What makes a minibinder fit the helical face of an EthD domain protein

The surface in question is mostly helical: a greasy strip of alanines, valines and aromatics, interrupted by a short loop with exposed backbone and edged by a few charged residues. It belongs to an EthD domain-containing protein from an Actinomycetes bacterium, and the binder is a 63-residue helical minibinder. Both the structures and the verdicts on binding here come from computation, not from measurements at the bench.

Target sequence: MVKLVFVAYRKKGMTHEEYVERLKVHAELVMTVKDVTRMRKYVQVHPLPGDANVQFLAARGMTLDDMPDGMAEVWWDSVEDMYAGFSGEEGAKAAQLLVEDEARFLDVDRCIAFLADDKVIFDFGHERA
Starting binder, the first reference: MTKEEFLRKMRRIFKEMEKIMEKLEEAGDENSPEYEALMGMLFLVFVFMRQLVKRYEEEQEEQ

This is the structural model for those sequences.
């Protein structure tokens, strides 16, 4: 499998609350096009609320200024399947809808995206001893 | 973004489109998985280009 990692920064002047609400709307859009685009899995990564990140970053001597608003991960069976999912009229329309919606709430020039492959070094699974 | 940055990004996009078009001609078989993937790649480039133009125009209007 291959995945897209998308590190998201919200538009200037947008509150975190507004970003969260828009991200819910975006997720609904993704649900409508997931089959046409051959998406296998979609995960939203939300920074923890409250003081957890403030305390963690301060202990490391790191700034909050560069912390993204979130991250998205989307998986396909292969790079070929990803591009094939965007081929033709329906796939191209789905891509346009997604990119247009992203531009409504993201500072796109600040966002970072890359295709990736997971290398699992360690995994406990879901249960703890 | 500046006009210079916009034009630089546009030139890169056109170069990538030319590379994809050449690969499509070389592949030849419109029914192959390779051809289908190249078409998807081309459509994505068009979508990204259109959105880049939109963002640039909107930024100019906000000034």

In the starting model, the binder's second helix does most of the work. Binder L44, V47 and F48 cover target Y83, F86, A95, Q96 and V99, while M41 sits on Y83 and F43 lies over S87, G88 and A92. Around them, binder E36 pairs with target R38, and binder K9 and R55 pair with target D109. Each variant below is compared with the reference at that point, and the reference changes only where I say so.

The first variant was G40W, in helix 2. For the binder in complex with the target, it was a predicted affinity-reducing change. G40 sat lightly against target Y83, F86 and S87. No reliable contacts could be read for W40, but a likely reason is that a large indole had little room where there had been no side chain. The reference stayed as it was.

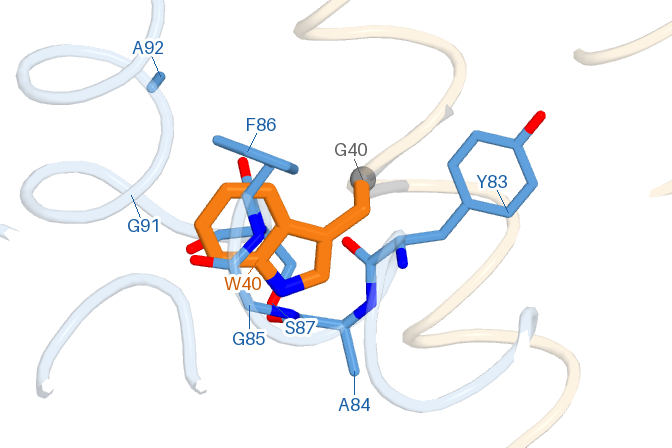
G40W laid onto the earlier design's pose, near target Y83, F86 and S87, with the old side chain gray, the new one orange and the target blue. Throughout, dashed lines are the polar contacts of just the one model drawn; the text counts only contacts that most of the models share.

Next came K9E/E59Q, on helices 1 and 2. The variant was predicted to engage the target less strongly than the reference did. K9 had a salt bridge with target D109, and E59 sat near that same acid. Glutamate at 9 puts like charge by D109, which probably outweighed any relief from neutral Q59, though the new pose was too uncertain to check. The reference was kept.

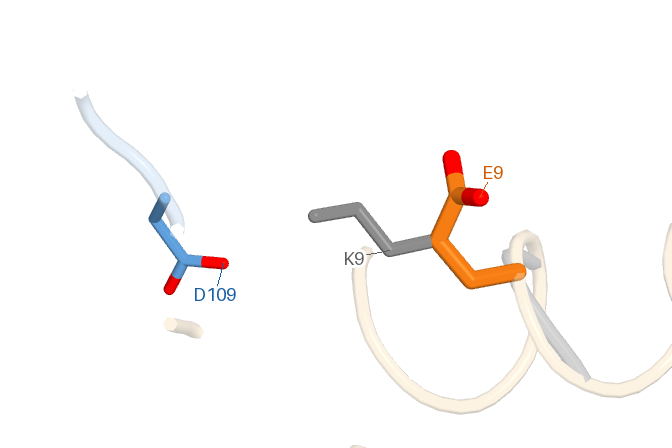
K9E laid onto the earlier design's pose, beside target D109.

With E36L/L44K introduced, the complex was predicted to be weaker. E36 had paired with target R38 and rested on A84; L44 had filled the greasy spot by Y83 and F86. The replacements swapped charge and grease at both sites, a plausible mismatch, but the model gave no dependable contacts and the two were not separated. The reference did not change.

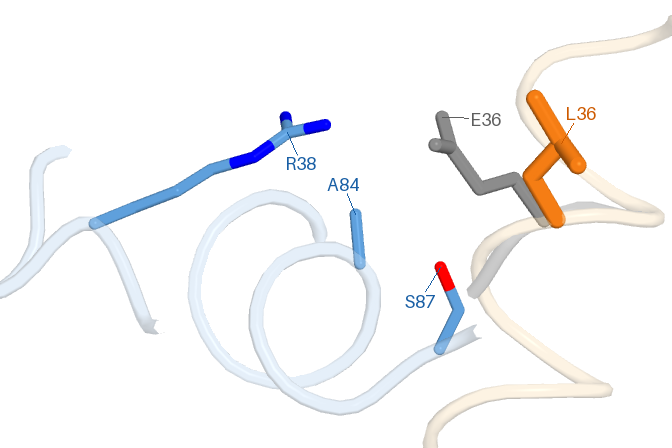
E36L laid onto the earlier design's pose, near target R38, A84 and S87.

If I had to sum up the next variant, M1E/F43P, in a word, it'd be worse, as predicted. M1 had only a light touch on target D109, while F43 covered S87, G88 and A92. Proline tends to break helices, and E1 brings an acid towards an acid, so either could have hurt. The modelled pose was too unsure to say which, and the reference stood.

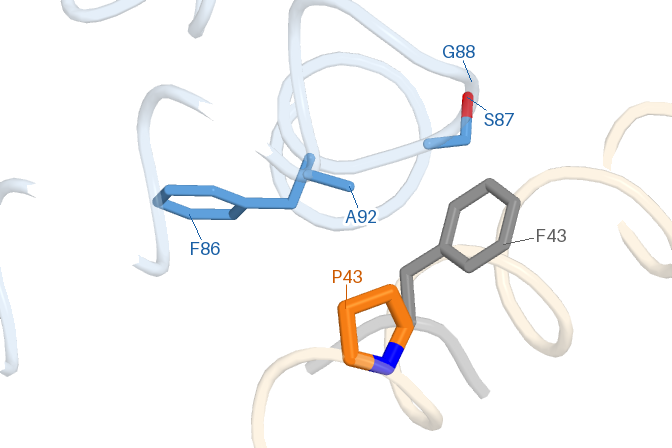
F43P, with target F86, S87, G88 and A92.

E36Y/E59Y followed, both in helix 2. For the complex with the target, this was a predicted affinity-reducing change. Y36 cannot replace the charge pairing of E36 with target R38, while Y59 removes an acid from near D109. The contacts could not be trusted in the new model, so the cause remains open. The reference carried on unchanged.

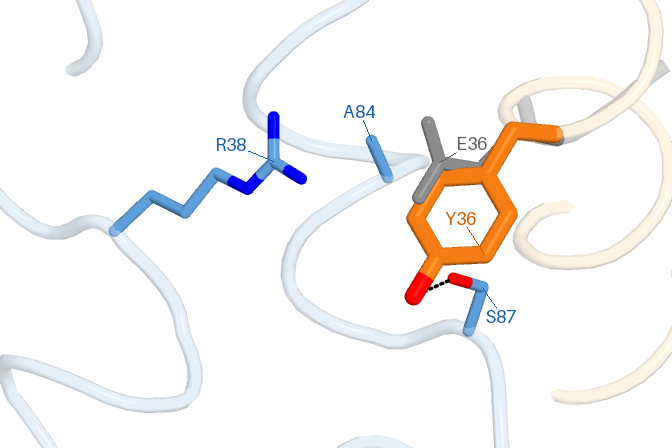
E36Y, with target R38, A84 and S87.

K23Q/F43N paired a helix 1 position with a helix 2 position. The variant was predicted to engage the target far more strongly than the reference did. Residue 23 met nothing on the target before or after. At 43, the aromatic cover over S87, G88 and A92 gave way to side-chain hydrogen bonds to the backbone of target F86 and G88, with A92 still in contact. A small polar amide plausibly suits exposed backbone better than a phenyl ring, though F43N was not tried alone. This variant became the reference.

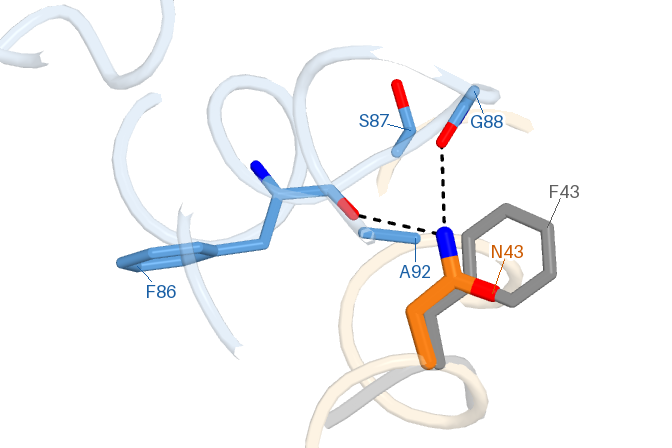
F43N, with target F86, S87, G88 and A92.

With M39L/Q51E introduced, the complex was predicted to be no different. L39 kept the same loose touch on target S87 as M39. E51 stayed against V99 and E100 but lost A103, and it placed a negative charge near E100. That repulsion was perhaps too exposed to matter much. The reference remained the K23Q/F43N design.

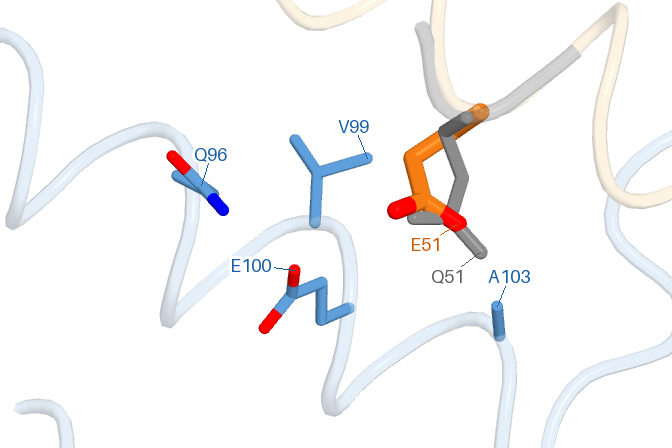
Q51E, with target Q96, V99, E100 and A103.

F48M/Q51N changed two neighbours on the greasy side of helix 2. In a word, it'd be worse, by prediction. F48 had rested on target V99, and M48 lost that contact; N51 kept V99 but let go of E100 and A103. Losing the aromatic ring's cover is a likely contributor, though the shorter amide may share the blame. The reference was retained.

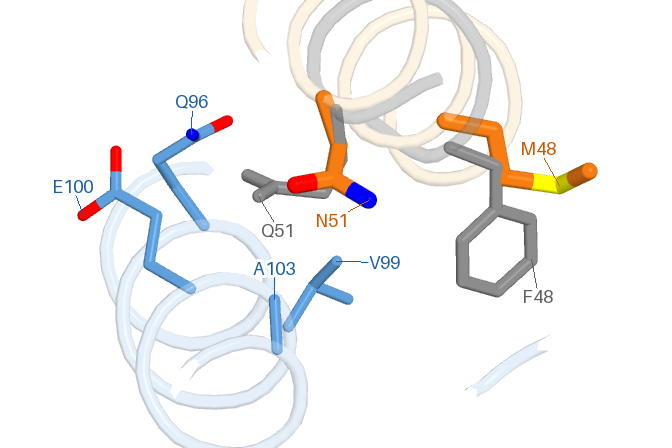
Q51N and F48M, with target Q96, V99, E100 and A103.

V47L/R50N was, for the binder in complex with the target, a predicted affinity-reducing change. L47 still touched A95, Q96 and V99, as V47 had. N50 lost the hydrogen bond that R50 made to Q96, and contacts weakened elsewhere: K9 with D109, N43 with the G88 backbone, and Q51 with E100. That pattern suggests a shift of the whole binder, perhaps because leucine is bulkier than valine. The reference did not move.

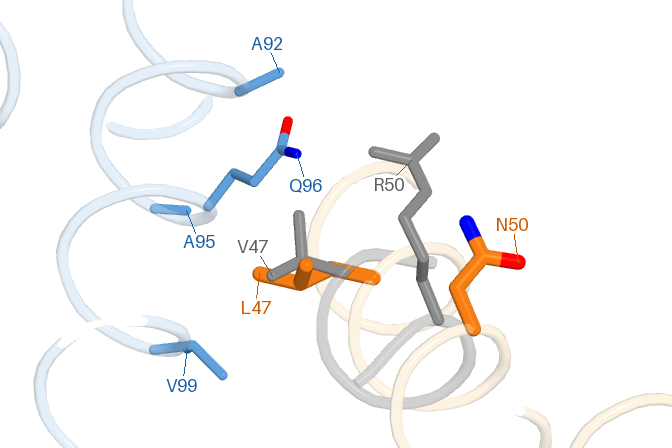
V47L and R50N, with target A92, A95, Q96 and V99.

R50Y tested position 50 by itself. The variant was predicted to engage the target as strongly as the reference did. Y50 made no lasting contact, so the hydrogen bond to target Q96 was gone, and Q51 also lost A103. The bond from R50 therefore seems dispensable, which makes its loss a poor explanation for the previous variant. The reference was kept.

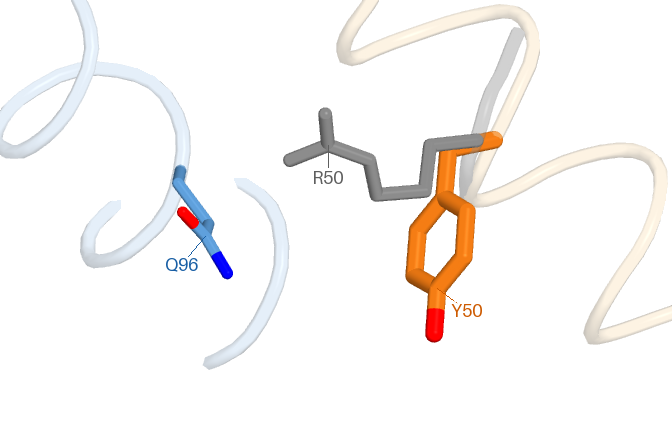
R50Y, with target Q96.

Then came Q23E/M39D. With both introduced, the complex was predicted to be far weaker. Q23 had no target contact, and M39 only brushed S87. No trustworthy pose came out for the double variant, so the contacts don't explain the size of the drop. The reference stayed put.

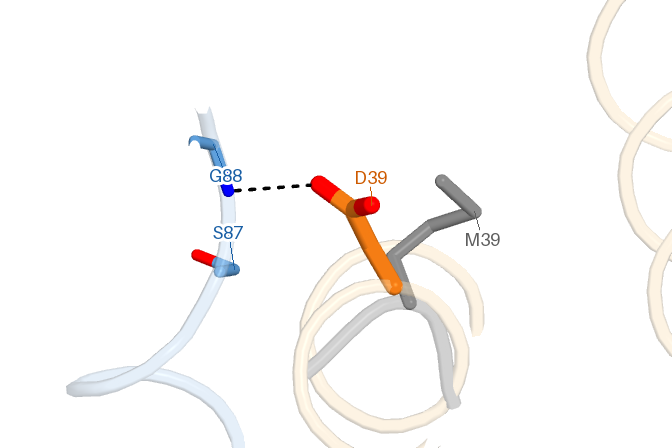
M39D, with target S87 and G88.

M1I/G40A, in a word, would be far worse, again as a prediction. M1 had lightly touched target D109, and G40 lay close to Y83, F86 and S87. Even one added methyl at 40 may be too much if the helix sits tight there, which would fit the G40W result, but M1I came along with it and the pose was unclear. No change to the reference.

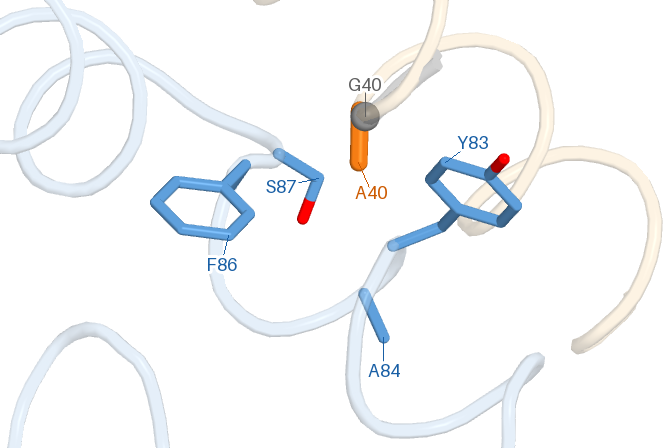
G40A laid onto the earlier design's pose, near target Y83, A84, F86 and S87.

A37T/M41F altered two positions facing target E80 and Y83. It was a predicted affinity-reducing change for the complex. T37 kept E80 and added Y83, F41 stayed on Y83, and only Q51's touch on A103 disappeared. Those contacts don't account for the loss, and the pair was not split. The reference held.

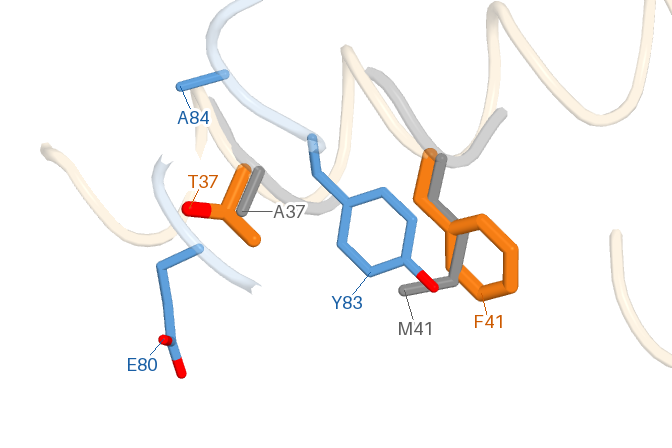
A37T and M41F, with target E80, Y83 and A84.

Q23E/A27V sat entirely on helix 1. The variant was predicted to engage the target as strongly as the reference did. Neither position met the target before or after, so little change is unsurprising. It also suggests that Q23E is not harmful in itself, at least alongside A27V. The reference was unchanged.

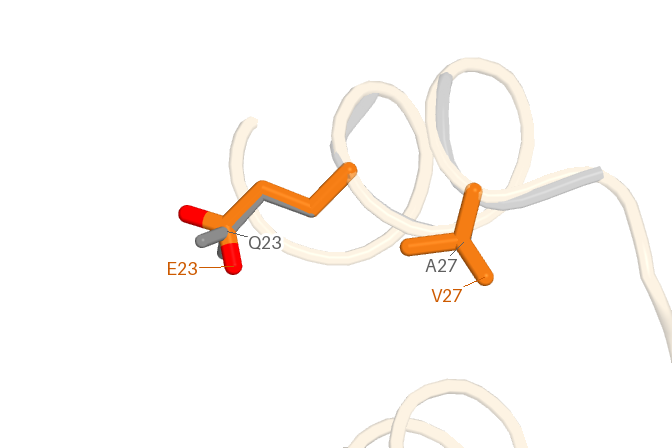
Q23E and A27V, with no target residue close enough to be drawn.

M39D was now tried alone. With it introduced, the complex was predicted to be tighter. M39 had only grazed target S87; D39 settled against S87 and its side chain hydrogen-bonded to the backbone of G88. A short polar acid probably suits this loop better than a greasy methionine. Why it fared so differently beside Q23E is not clear from the contacts. M39D was carried forward as the new reference.

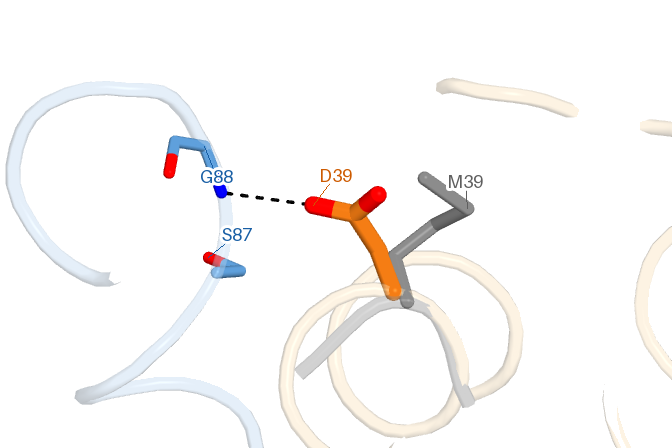
M39D, with target S87 and G88.

M41R/Q51S, summed up in a word, would be better, on the computed ranking. R41 kept M41's place against target Y83, while S51 touched V99 more lightly than Q51 had. The close approach of E59 to D109 also disappeared. The long arginine can still cover an aromatic ring, but with two replacements the gain can't be assigned to either. This variant became the reference.

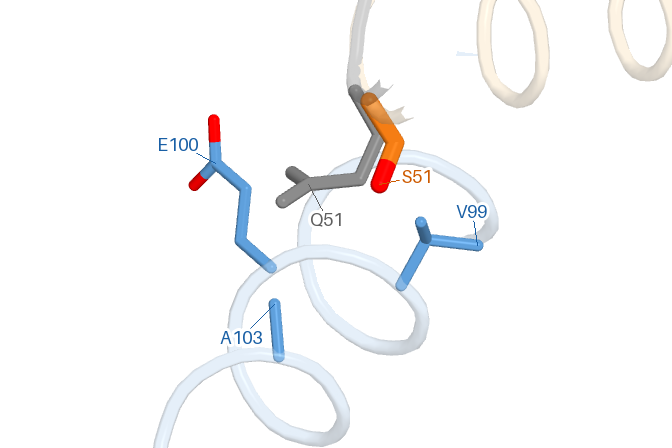
Q51S, with target V99, E100 and A103.

G28K/E34A changed the loop before helix 2 and the start of that helix. For the complex, it was a predicted affinity-neutral change. K28 met no target residue, just like G28, and A34 kept E34's slight touch on E80. R50 picked up contact with Q96, with no visible benefit. These edge positions seem to matter little, and the reference stayed.

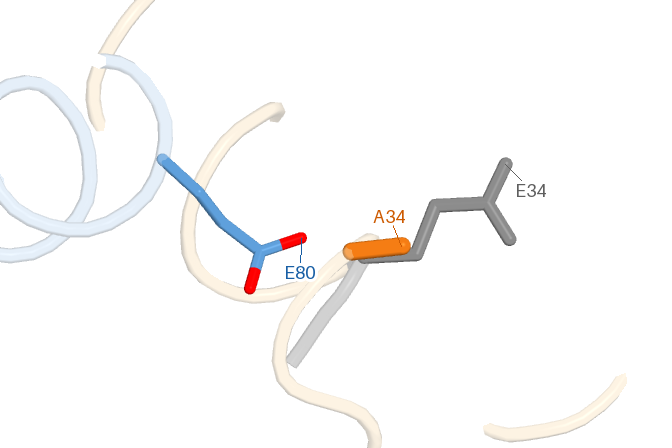
E34A, with target E80.

E36G/N43D was predicted to engage the target far less strongly than the reference did. G36 gave up R38 and A84 for a light touch on S87. D43 kept the G88 backbone and A92 but lost the F86 backbone, and D39 lost both S87 and G88. An extra acid one helical turn from D39 may have disturbed the loop contacts, though glycine can also loosen a helix. The reference was not replaced.

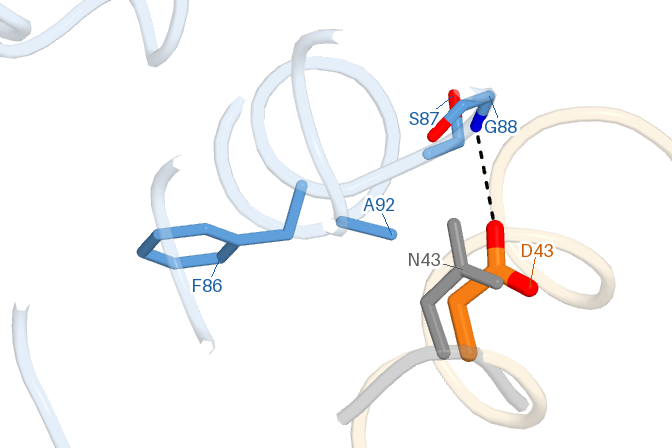
N43D, with target F86, S87, G88 and A92.

E36A tested position 36 alone. With it introduced, the complex was predicted to be no different. A36 gave up the salt bridge with target R38 and kept only slight contact with Y83, A84 and S87. That solvent-facing pairing probably adds little overall. The reference, still the one set by M41R/Q51S, was therefore the overall best.

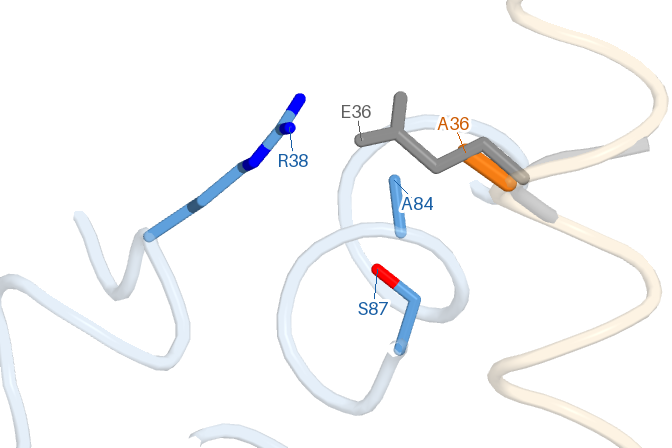
E36A, with target R38, A84 and S87.

Best design: MTKEEFLRKMRRIFKEMEKIMEQLEEAGDENSPEYEALDGRLNLVFVFMRSLVKRYEEEQEEQ

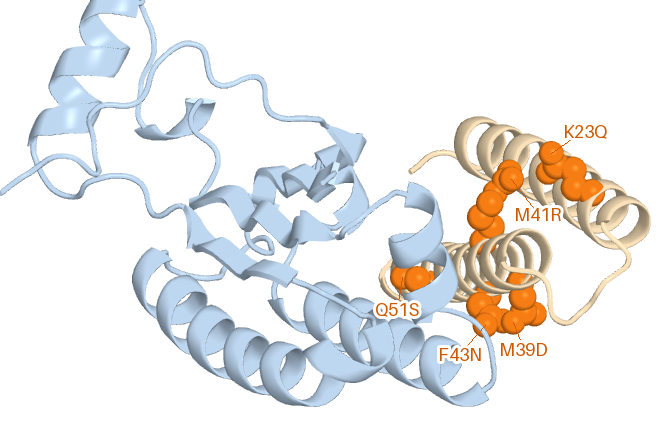
The whole final complex, target pale blue and binder pale orange, with side chains that differ from the start as orange spheres.

Against the start, this design carries K23Q, F43N, M39D, M41R and Q51S, and its predicted binding is far better. What the predictions favor is a greasy helix face with small polar groups where it meets the loop. Binder L44, V47 and F48 cover target Y83, F86, A95, Q96 and V99, and the variants that altered them all fell back, though always with a second replacement. Keep those side chains hydrophobic, and be wary even of leucine at 47.

Over target S87 and G88, use short side chains that can hydrogen-bond to backbone: aspartate at 39, the best-isolated gain, and asparagine at 43. Proline or a second acid at 43 is best avoided, with the caveat that both came in pairs. Leave G40 as glycine, since larger groups there came with losses. At 41, arginine over Y83 is acceptable; phenylalanine came in a losing pair.

Near target D109, basic residues such as K9 and R55 make sense, and an acid at 9 looks risky. Don't overvalue every polar contact, though: the predictions let R50 and E36 lose theirs, to tyrosine and alanine respectively, at no clear cost.